User: A phenylalanine sits on a loop of my target, a DUF429 domain-containing protein from Bacteroidota, and I have a 70-residue minibinder designed to cover it.

Target: MVLFAGIDYGSKLAGTTAIAWQEDGKMQLLLSEKKKDADVWLLDVIVAAGIQYIFIDAPLSLPIVYTQPNMEGDYFYRDADRITGAMSPMFLGGLTARAMRLSRQLQQVGVQSTEVYPAHLKRVMGEDWLAQLAQSTGFTLDEISASNNHQQDALLAWLSGWRWHHHTADIIGDPKEGQIVI

Starting binder: RKIETPEDLLKAFEELMKELNKAKSLEEFLDILEGYDFAEKSNVEKMIADGDLYKKMIDFAKKQGRPVLQ

Here is the predicted structure of the unmutated complex.
Amino acid sequence: MVLFAGIDYGSKLAGTTAIAWQEDGKMQLLLSEKKKDADVWLLDVIVAAGIQYIFIDAPLSLPIVYTQPNMEGDYFYRDADRITGAMSPMFLGGLTARAMRLSRQLQQVGVQSTEVYPAHLKRVMGEDWLAQLAQSTGFTLDEISASNNHQQDALLAWLSGWRWHHHTADIIGDPKEGQIVI
Amino acid sequence: RKIETPEDLLKAFEELMKELNKAKSLEEFLDILEGYDFAEKSNVEKMIADGDLYKKMIDFAKKQGRPVLQ
């Protein structure tokens, strides 16, 4: 099994970016520091831990009208956005730009990136999502307890990655326009 | 930029499309897009919900020619 992480992607300097990954049978949960570049920090953590796949809560693609010369489509929303109710990659602006740039940097060092949507997964699972995660993965509730909402979203992102690796994830959207894994 | 009205959003979108058409690479496209962060500075979703503004934005983008990345 390859090593993967879930990421709740926040503002560059706000200290609201969180990452979750399993290491030596234990869930690691980290939060970025205020006033420090979260993108530099994420890259350092991912490389040092030997993480091979990331599942990140941010747009990794643009509406198809910007990438395919003869394709028609929405100027703001991808197919996946319309299905899941996600915010437009274009209206997110800087977050989309940062996430796409980070994804390209990670690809250059052999790390693959997949877009996820923790809030949507949480809505599908319901309020007992943490207990469901524990039951599915074999972790105890104490091992995966997180008091910070960003760390909780990173756990949900990680769960999408777990589901993806176990072939139980939902893959939403037109593959030509970028997909969201739930 | 300050986006308080549908007209403000339309102008910002028009500027974004014009700037994106100047991009010659994905990197330039992302640099321009990074400068246009609508979500934190306006109630964009509410402004386009009634459809009139959204249609005007799409009509402008069609007339101008959309930016297409390599």
């Amino acid at each position: 099994m390859v090593l993967f992480a879930g990421i709740d992607y926040g503002s560059k300097l706000a200290g609201t970016t969180a990452i979750a990954w399993q290491e030596d049978g234990k869930m690691q949960l980290l939060l970025s520091e205020k006033k420090k570049d979260a993108d530099v920090w994420l890259l350092d953590v991912i490389v040092a831990a030997g993480i091979q796949y990331i599942f990140i809560d941010a747009p990794l693609s643009l509406p198809i009208v910007y990438t395919q010369p003869n394709m028609e489509g929405d100027y703001f929303y991808r197919d996946a956005d319309r299905i899941t109710g996600a915010m437009s990659p274009m209206f997110l602006g800087g977050l989309t730009a940062r996430a796409m740039r980070l994804s390209r940097q990670l690809q250059q060092v052999g790390v693959q990136s997949t877009e996820v949507y923790p809030a949507h997964l949480k809505r599908v699972m319901g309020e007992d999502w943490l207990a469901q995660l524990a039951q599915s993965t074999g972790f105890t509730l104490d091992e995966i307890s997180a008091s910070n909402n960003h760390q909780q979203d990173a756990l949900l992102a990680w769960l999408s990655g777990w589901r993806w690796h176990h072939h139980t994830a939902d893959i939403i959207g037109d593959p030509k326009e970028g997909q969201i894994v739930i | 930029r300050k986006i308080e009205t549908p007209e403000d959003l339309l102008k910002a979108f028009e500027e974004l499309m014009k700037e994106l058409n100047k991009a010659k690479s994905l990197e330039e496209f992302l640099d321009i897009l990074e400068g246009y962060d609508f979500a934190e500075k306006s109630n964009v979703e509410k402004m386009i919900a009634d459809g009139d503004l959204y249609k005007k934005m799409i009509d402008f983008a069609k007339k101008q020619g959309r930016p297409v990345l390599q």

What surrounds that residue?

Expert: The target's F91 shares the site with loop aromatics Y75 and F76, helical Y66, and a helix bearing R101 and R104. All structures and binding effects here are model predictions, untested by experiment.

User: Does affinity improve with L to I at position 20 and F to L at position 38? Binder L20, in helix 1, grazes target M90, and loop residue F38 rests on target F91.

Expert: No, predicted affinity is steady, so the starting design remains the current lead. I20 brushes target Y66 and M90, while L38 only skims F91. Thinning that one contact appears tolerable in this pairing.

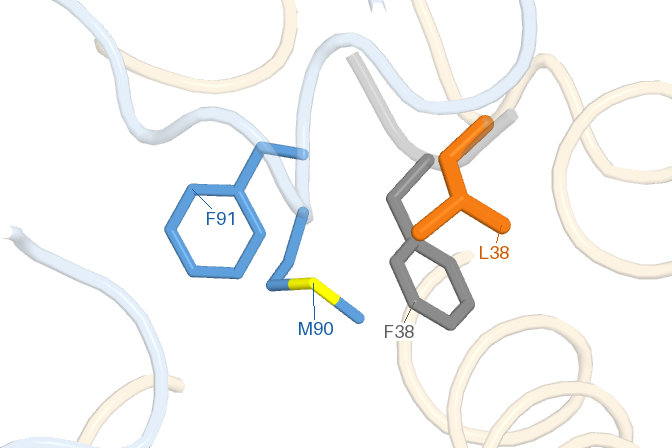
F to L at position 38 near target M90 and F91, with the old side chain gray, the new one orange and target residues blue. Here and below, any dashes link polar atoms that lie close in one sampled model; the text counts only contacts that most of the models share.

User: Should I to T at position 58 go into affinity maturation? Binder I58, in helix 4, lies against target Y75 and F76.

Expert: Yes, it seems to boost predicted binding, and this mutant becomes the current lead. T58 touches both rings only lightly, binder K62 settles against Y75, and two hydrogen bonds from the binder's tail disappear. A smaller residue may let the helix sit more comfortably, but the contacts don't clearly explain the gain.

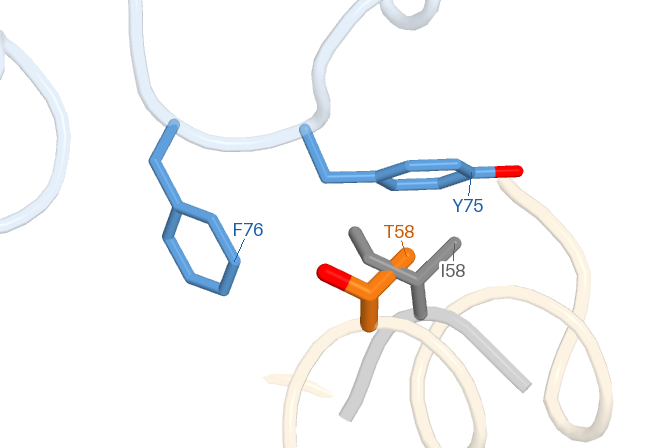
I to T at position 58 beside target Y75 and F76.

User: Rate D to L at position 37 with K to A at position 62. Binder loop residue D37 grazes target F91 and L92, and K62, in helix 4, contacts target Y75.

Expert: Negative for predicted affinity, most likely, so neither is kept. L37 finds no stable partner, while A62 still reaches Y75. An exposed leucine or the shortened side chain at 62 could be responsible.

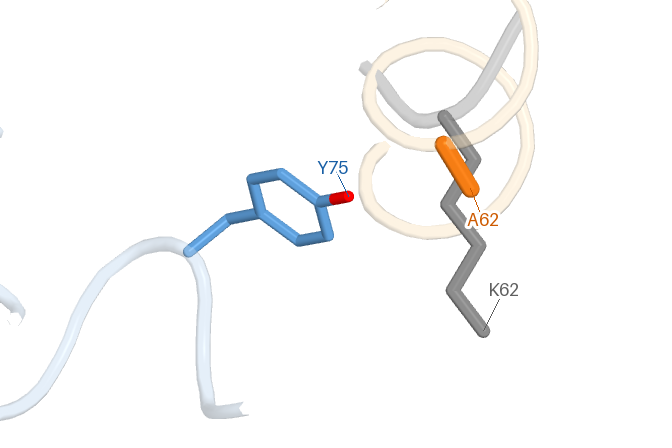
K to A at position 62 beside target Y75.

User: Does L to H at position 30 with L to V at position 33 retain, exceed or fall short of the current lead's binding? In binder helix 2, L30 meets target A97 and M100, and L33 meets target G93 and T96.

Expert: It falls far short in the prediction, with no reliable binding arrangement emerging. Polar histidine may suit that nonpolar patch poorly, and valine is shorter and less favorable in a helix than leucine.

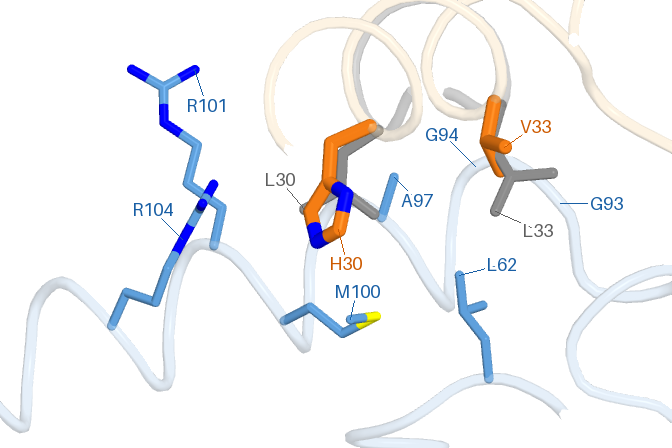
L to H at position 30 and L to V at position 33, near target G93, A97 and M100.

User: Does affinity improve with Y to N at position 54 and A to F at position 61? In binder helix 4, Y54 hydrogen-bonds to target D74 and contacts F76 and Y77, while A61 touches target Y75.

Expert: Yes, predicted affinity improves greatly, making this the current lead. N54 keeps the D74 bond, nestles against target D74, Y75 and F76, and adds a hydrogen bond to the Y75 backbone. F61 lies on Y75. In helix 1, binder L9 and F13 gain target F91, and F13 also reaches M90, though helix 2 gives up some packing. Compact asparagine may let the target loop approach while phenylalanine covers its tyrosine, but their contributions can't be separated.

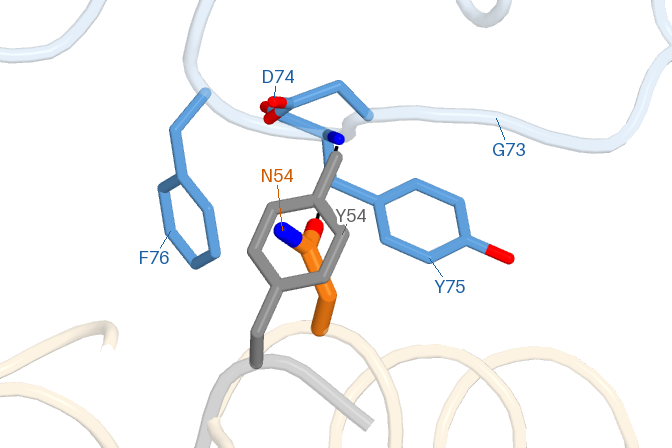
Y to N at position 54 near target D74, Y75 and F76, with the old binder laid onto the new pose.

User: Should F to V at position 61 and L to F at position 69 go forward? Binder F61 covers target Y75. Tail residue L69 contacts target T67 and M100 and makes a backbone hydrogen bond with Y66.

Expert: No, they seem to undermine predicted binding severely. V61 still touches Y75, and F69 keeps the backbone bond but loses T67 and M100. Binder N54 also loses its bond to target D74. Valine probably covers less of Y75, and a rigid ring may fit poorly where leucine sat.

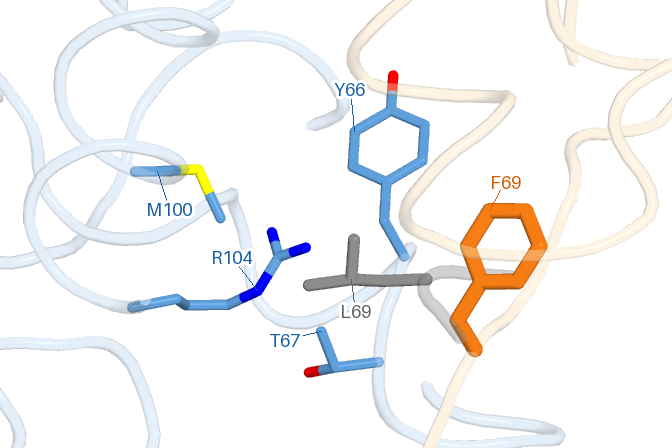
L to F at position 69 near target Y66, T67 and M100.

User: Rate F to I at position 13 with R to Y at position 66. Binder F13 contacts target F76, M90 and F91. Binder R66, in the tail, hydrogen-bonds to the target backbone at V65, Q68, P69 and M71, and lies against Y66 and Y75.

Expert: Strongly negative for predicted affinity, most likely. The model cannot place this mutant with confidence. Arginine can donate hydrogen bonds to several backbone carbonyls at once, which tyrosine cannot, and isoleucine lacks the reach of a ring. Either loss could matter.

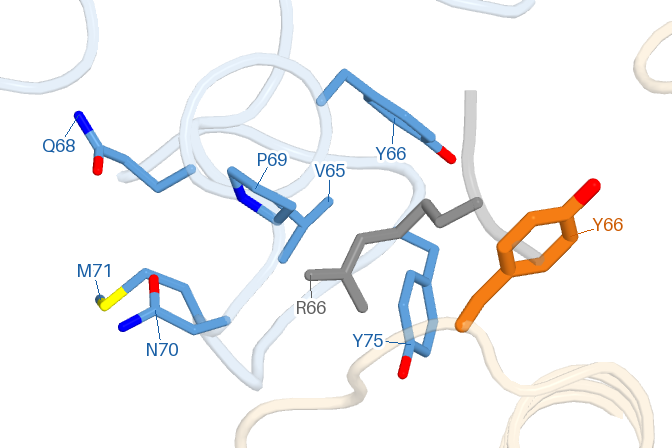
R to Y at position 66, laid onto the earlier pose, near target V65, Q68, P69 and M71.

User: How does F to V at position 13 alone compare with the current lead? It replaces the same binder ring between target F76, M90 and F91.

Expert: Its predicted binding falls far short. V13 keeps F76 and F91 but misses M90, and binder M17 loses target Y66. This single swap suggests that position 13 needs a large side chain to bridge the target's hydrophobic residues, consistent with the isoleucine mutant.

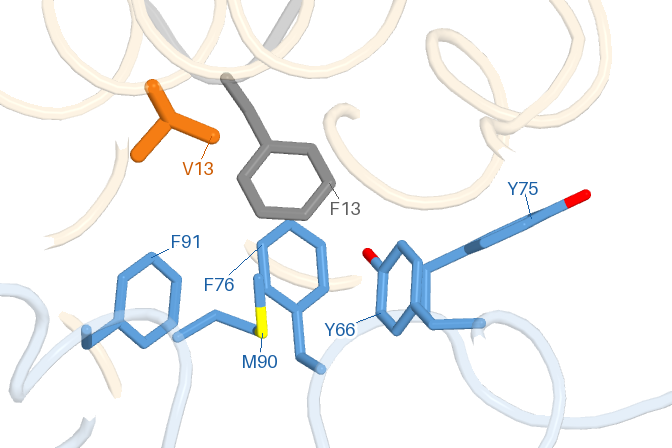
F to V at position 13 near target F76, M90 and F91.

User: Does affinity improve with L to Y at position 26 and V to I at position 68? Binder L26, in helix 2, leans on target R104, and tail residue V68 on target P69.

Expert: Yes, modelled affinity improves, and both swaps enter the current lead. Y26 stays against R104, while I68 spans target Y66, T67 and P69. An aromatic face suits arginine's flat charged group, and isoleucine's extra carbon extends its reach, so either may help.

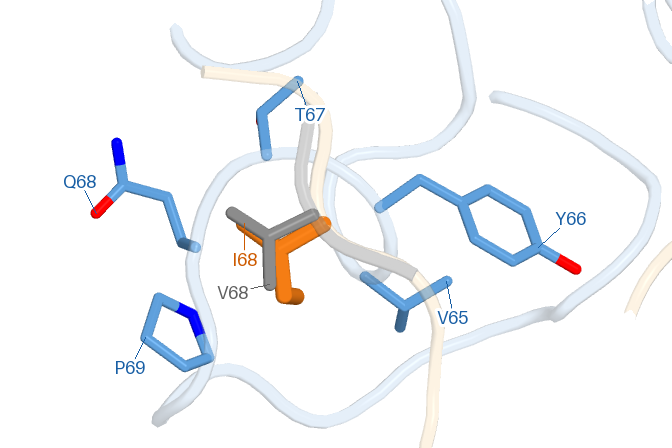
V to I at position 68 near target Y66, T67 and P69.

User: Should L to P at position 33 go into maturation? Binder L33 now rests on target A97.

Expert: No, it seems to undermine predicted binding badly, leaving no trustworthy model of the complex. Proline lacks a backbone amide hydrogen and probably distorts helix 2, which also carries the binder's acidic partners for target R101.

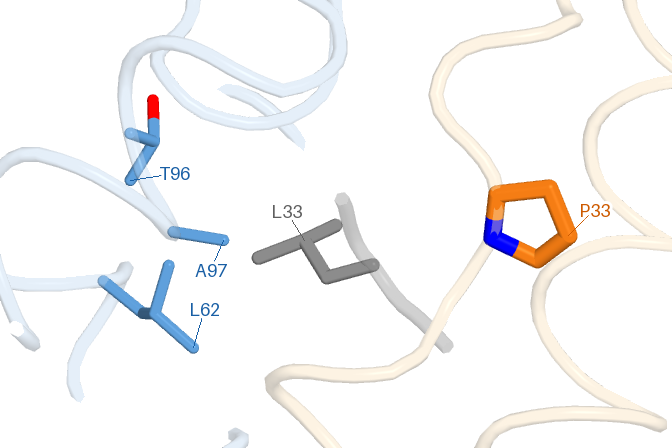
L to P at position 33, laid onto the earlier pose, near target L62, T96 and A97.

User: Rate Y to K at position 26 with P to G at position 67. Binder Y26 lies against target R104, and tail residue P67 against target Y66.

Expert: Very negative, most likely; the prediction settles on no dependable arrangement. Lysine brings positive charge next to an arginine, while glycine removes a packing ring and probably loosens the tail.

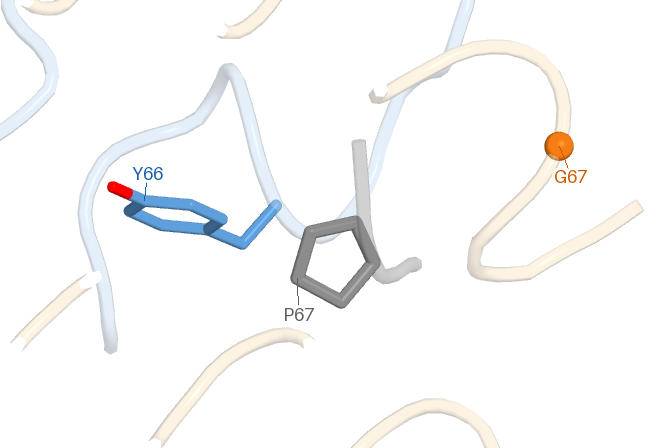
P to G at position 67, laid onto the earlier pose, beside target Y66.

User: Does P to G at position 67 with I to L at position 68 retain the current lead's binding? Binder P67 contacts target Y66, and I68 contacts target Y66, T67 and P69.

Expert: No, it is predicted to fall far short. G67 hardly reaches Y66, L68 loses T67, and binder R66 stops packing against target Y66. Both glycine mutants fare badly, suggesting that proline holds the tail in shape, though neither tests that swap alone.

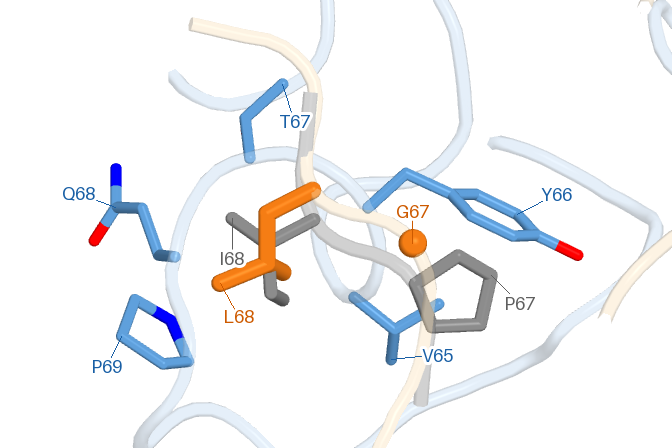
P to G at position 67 and I to L at position 68, near target Y66, T67 and P69.

User: Does affinity improve with N to M at position 54 and I to K at position 68? Binder N54 hydrogen-bonds to target D74 and the Y75 backbone, and I68 spans target Y66, T67 and P69.

Expert: No, computed affinity drops sharply. M54 contacts target F76 and F91 but makes neither hydrogen bond, and K68 keeps only P69. Nonpolar packing may be a poor substitute for asparagine's bonds, and flexible lysine for isoleucine's compact bulk.

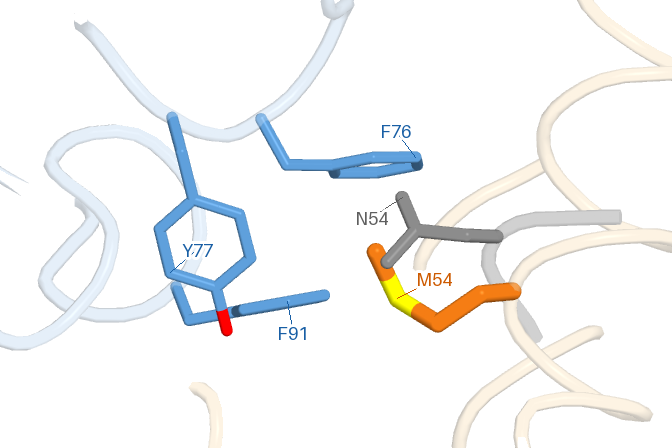
N to M at position 54 near target F76, Y77 and F91, with the old binder laid onto the new pose.

User: Should D to V at position 31 and F to D at position 38 go forward? Binder D31, in helix 2, forms a salt bridge with target R101, and F38 rests on target F91.

Expert: No, they seem to undermine predicted binding heavily, and no credible docked structure results. Valine cannot make the salt bridge, and aspartate puts charge beside a hydrophobic ring. The earlier leucine at 38 was tolerated, perhaps because it stayed nonpolar.

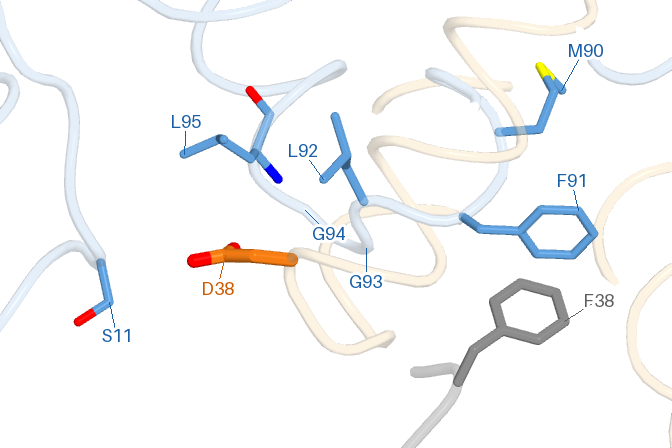
F to D at position 38, laid onto the earlier pose, near target M90, F91 and L92.

User: Rate L to S at position 9 with Y to D at position 26. Binder L9 touches target F91, and Y26 lies against target R104.

Expert: Negative in the prediction, most likely. S9 makes no lasting target contact, while D26 stays against R104 and adds a salt bridge. That charge pair apparently doesn't make up for the lost leucine, the lost ring, or both.

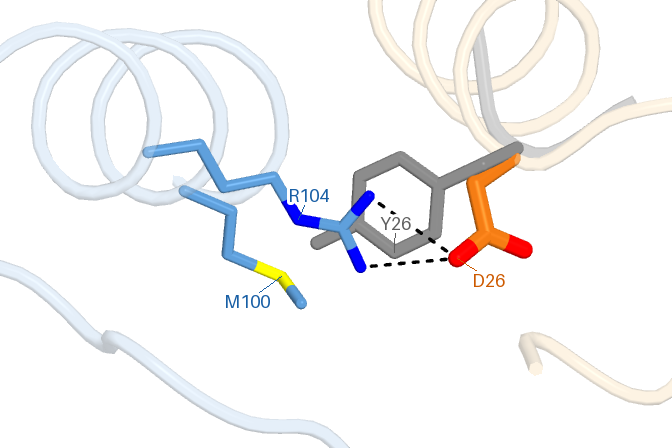
Y to D at position 26 near target M100 and R104.

User: Which design is best overall, and what does this target want?

Expert: The best carries I to T at position 58, Y to N at position 54, A to F at position 61, L to Y at position 26 and V to I at position 68. It is predicted to bind far better than the start, with a confidently modelled interface.

Final binder: RKIETPEDLLKAFEELMKELNKAKSYEEFLDILEGYDFAEKSNVEKMIADGDLNKKMTDFFKKQGRPILQ

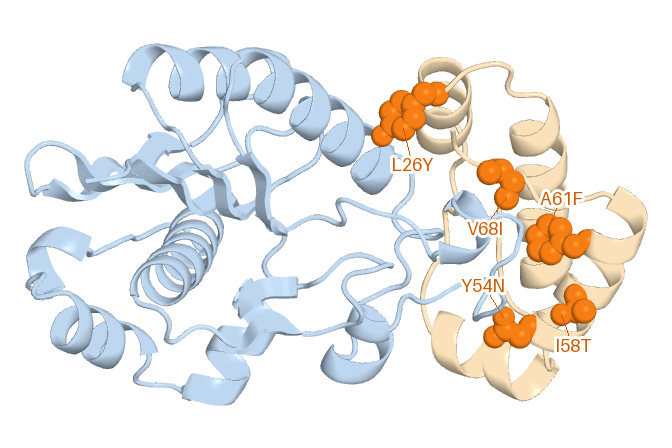
The final complex, with the target pale blue, the binder pale orange and changed side chains as orange spheres.

The predictions favor a large aromatic at binder position 13 across target F76, M90 and F91, with nonpolar neighbors at 9 and 38. Along target D74 and Y75, they favor asparagine at 54 for hydrogen bonds, small threonine at 58 and phenylalanine at 61.

In binder helix 2, they favor leucines at 30 and 33 against target A97, acids at 27, 31 and 34 facing R101, and tyrosine at 26 against R104. Around target Y66, they favor the binder's R66, P67, I68 and L69, combining backbone hydrogen bonds with close packing.

They disfavor shrinking position 13 or putting proline at 33. Less certainly, since these swaps come in pairs, they disfavor glycine at 67, lysine at 26 or 68, a nonpolar residue at 54 and an acid at 38.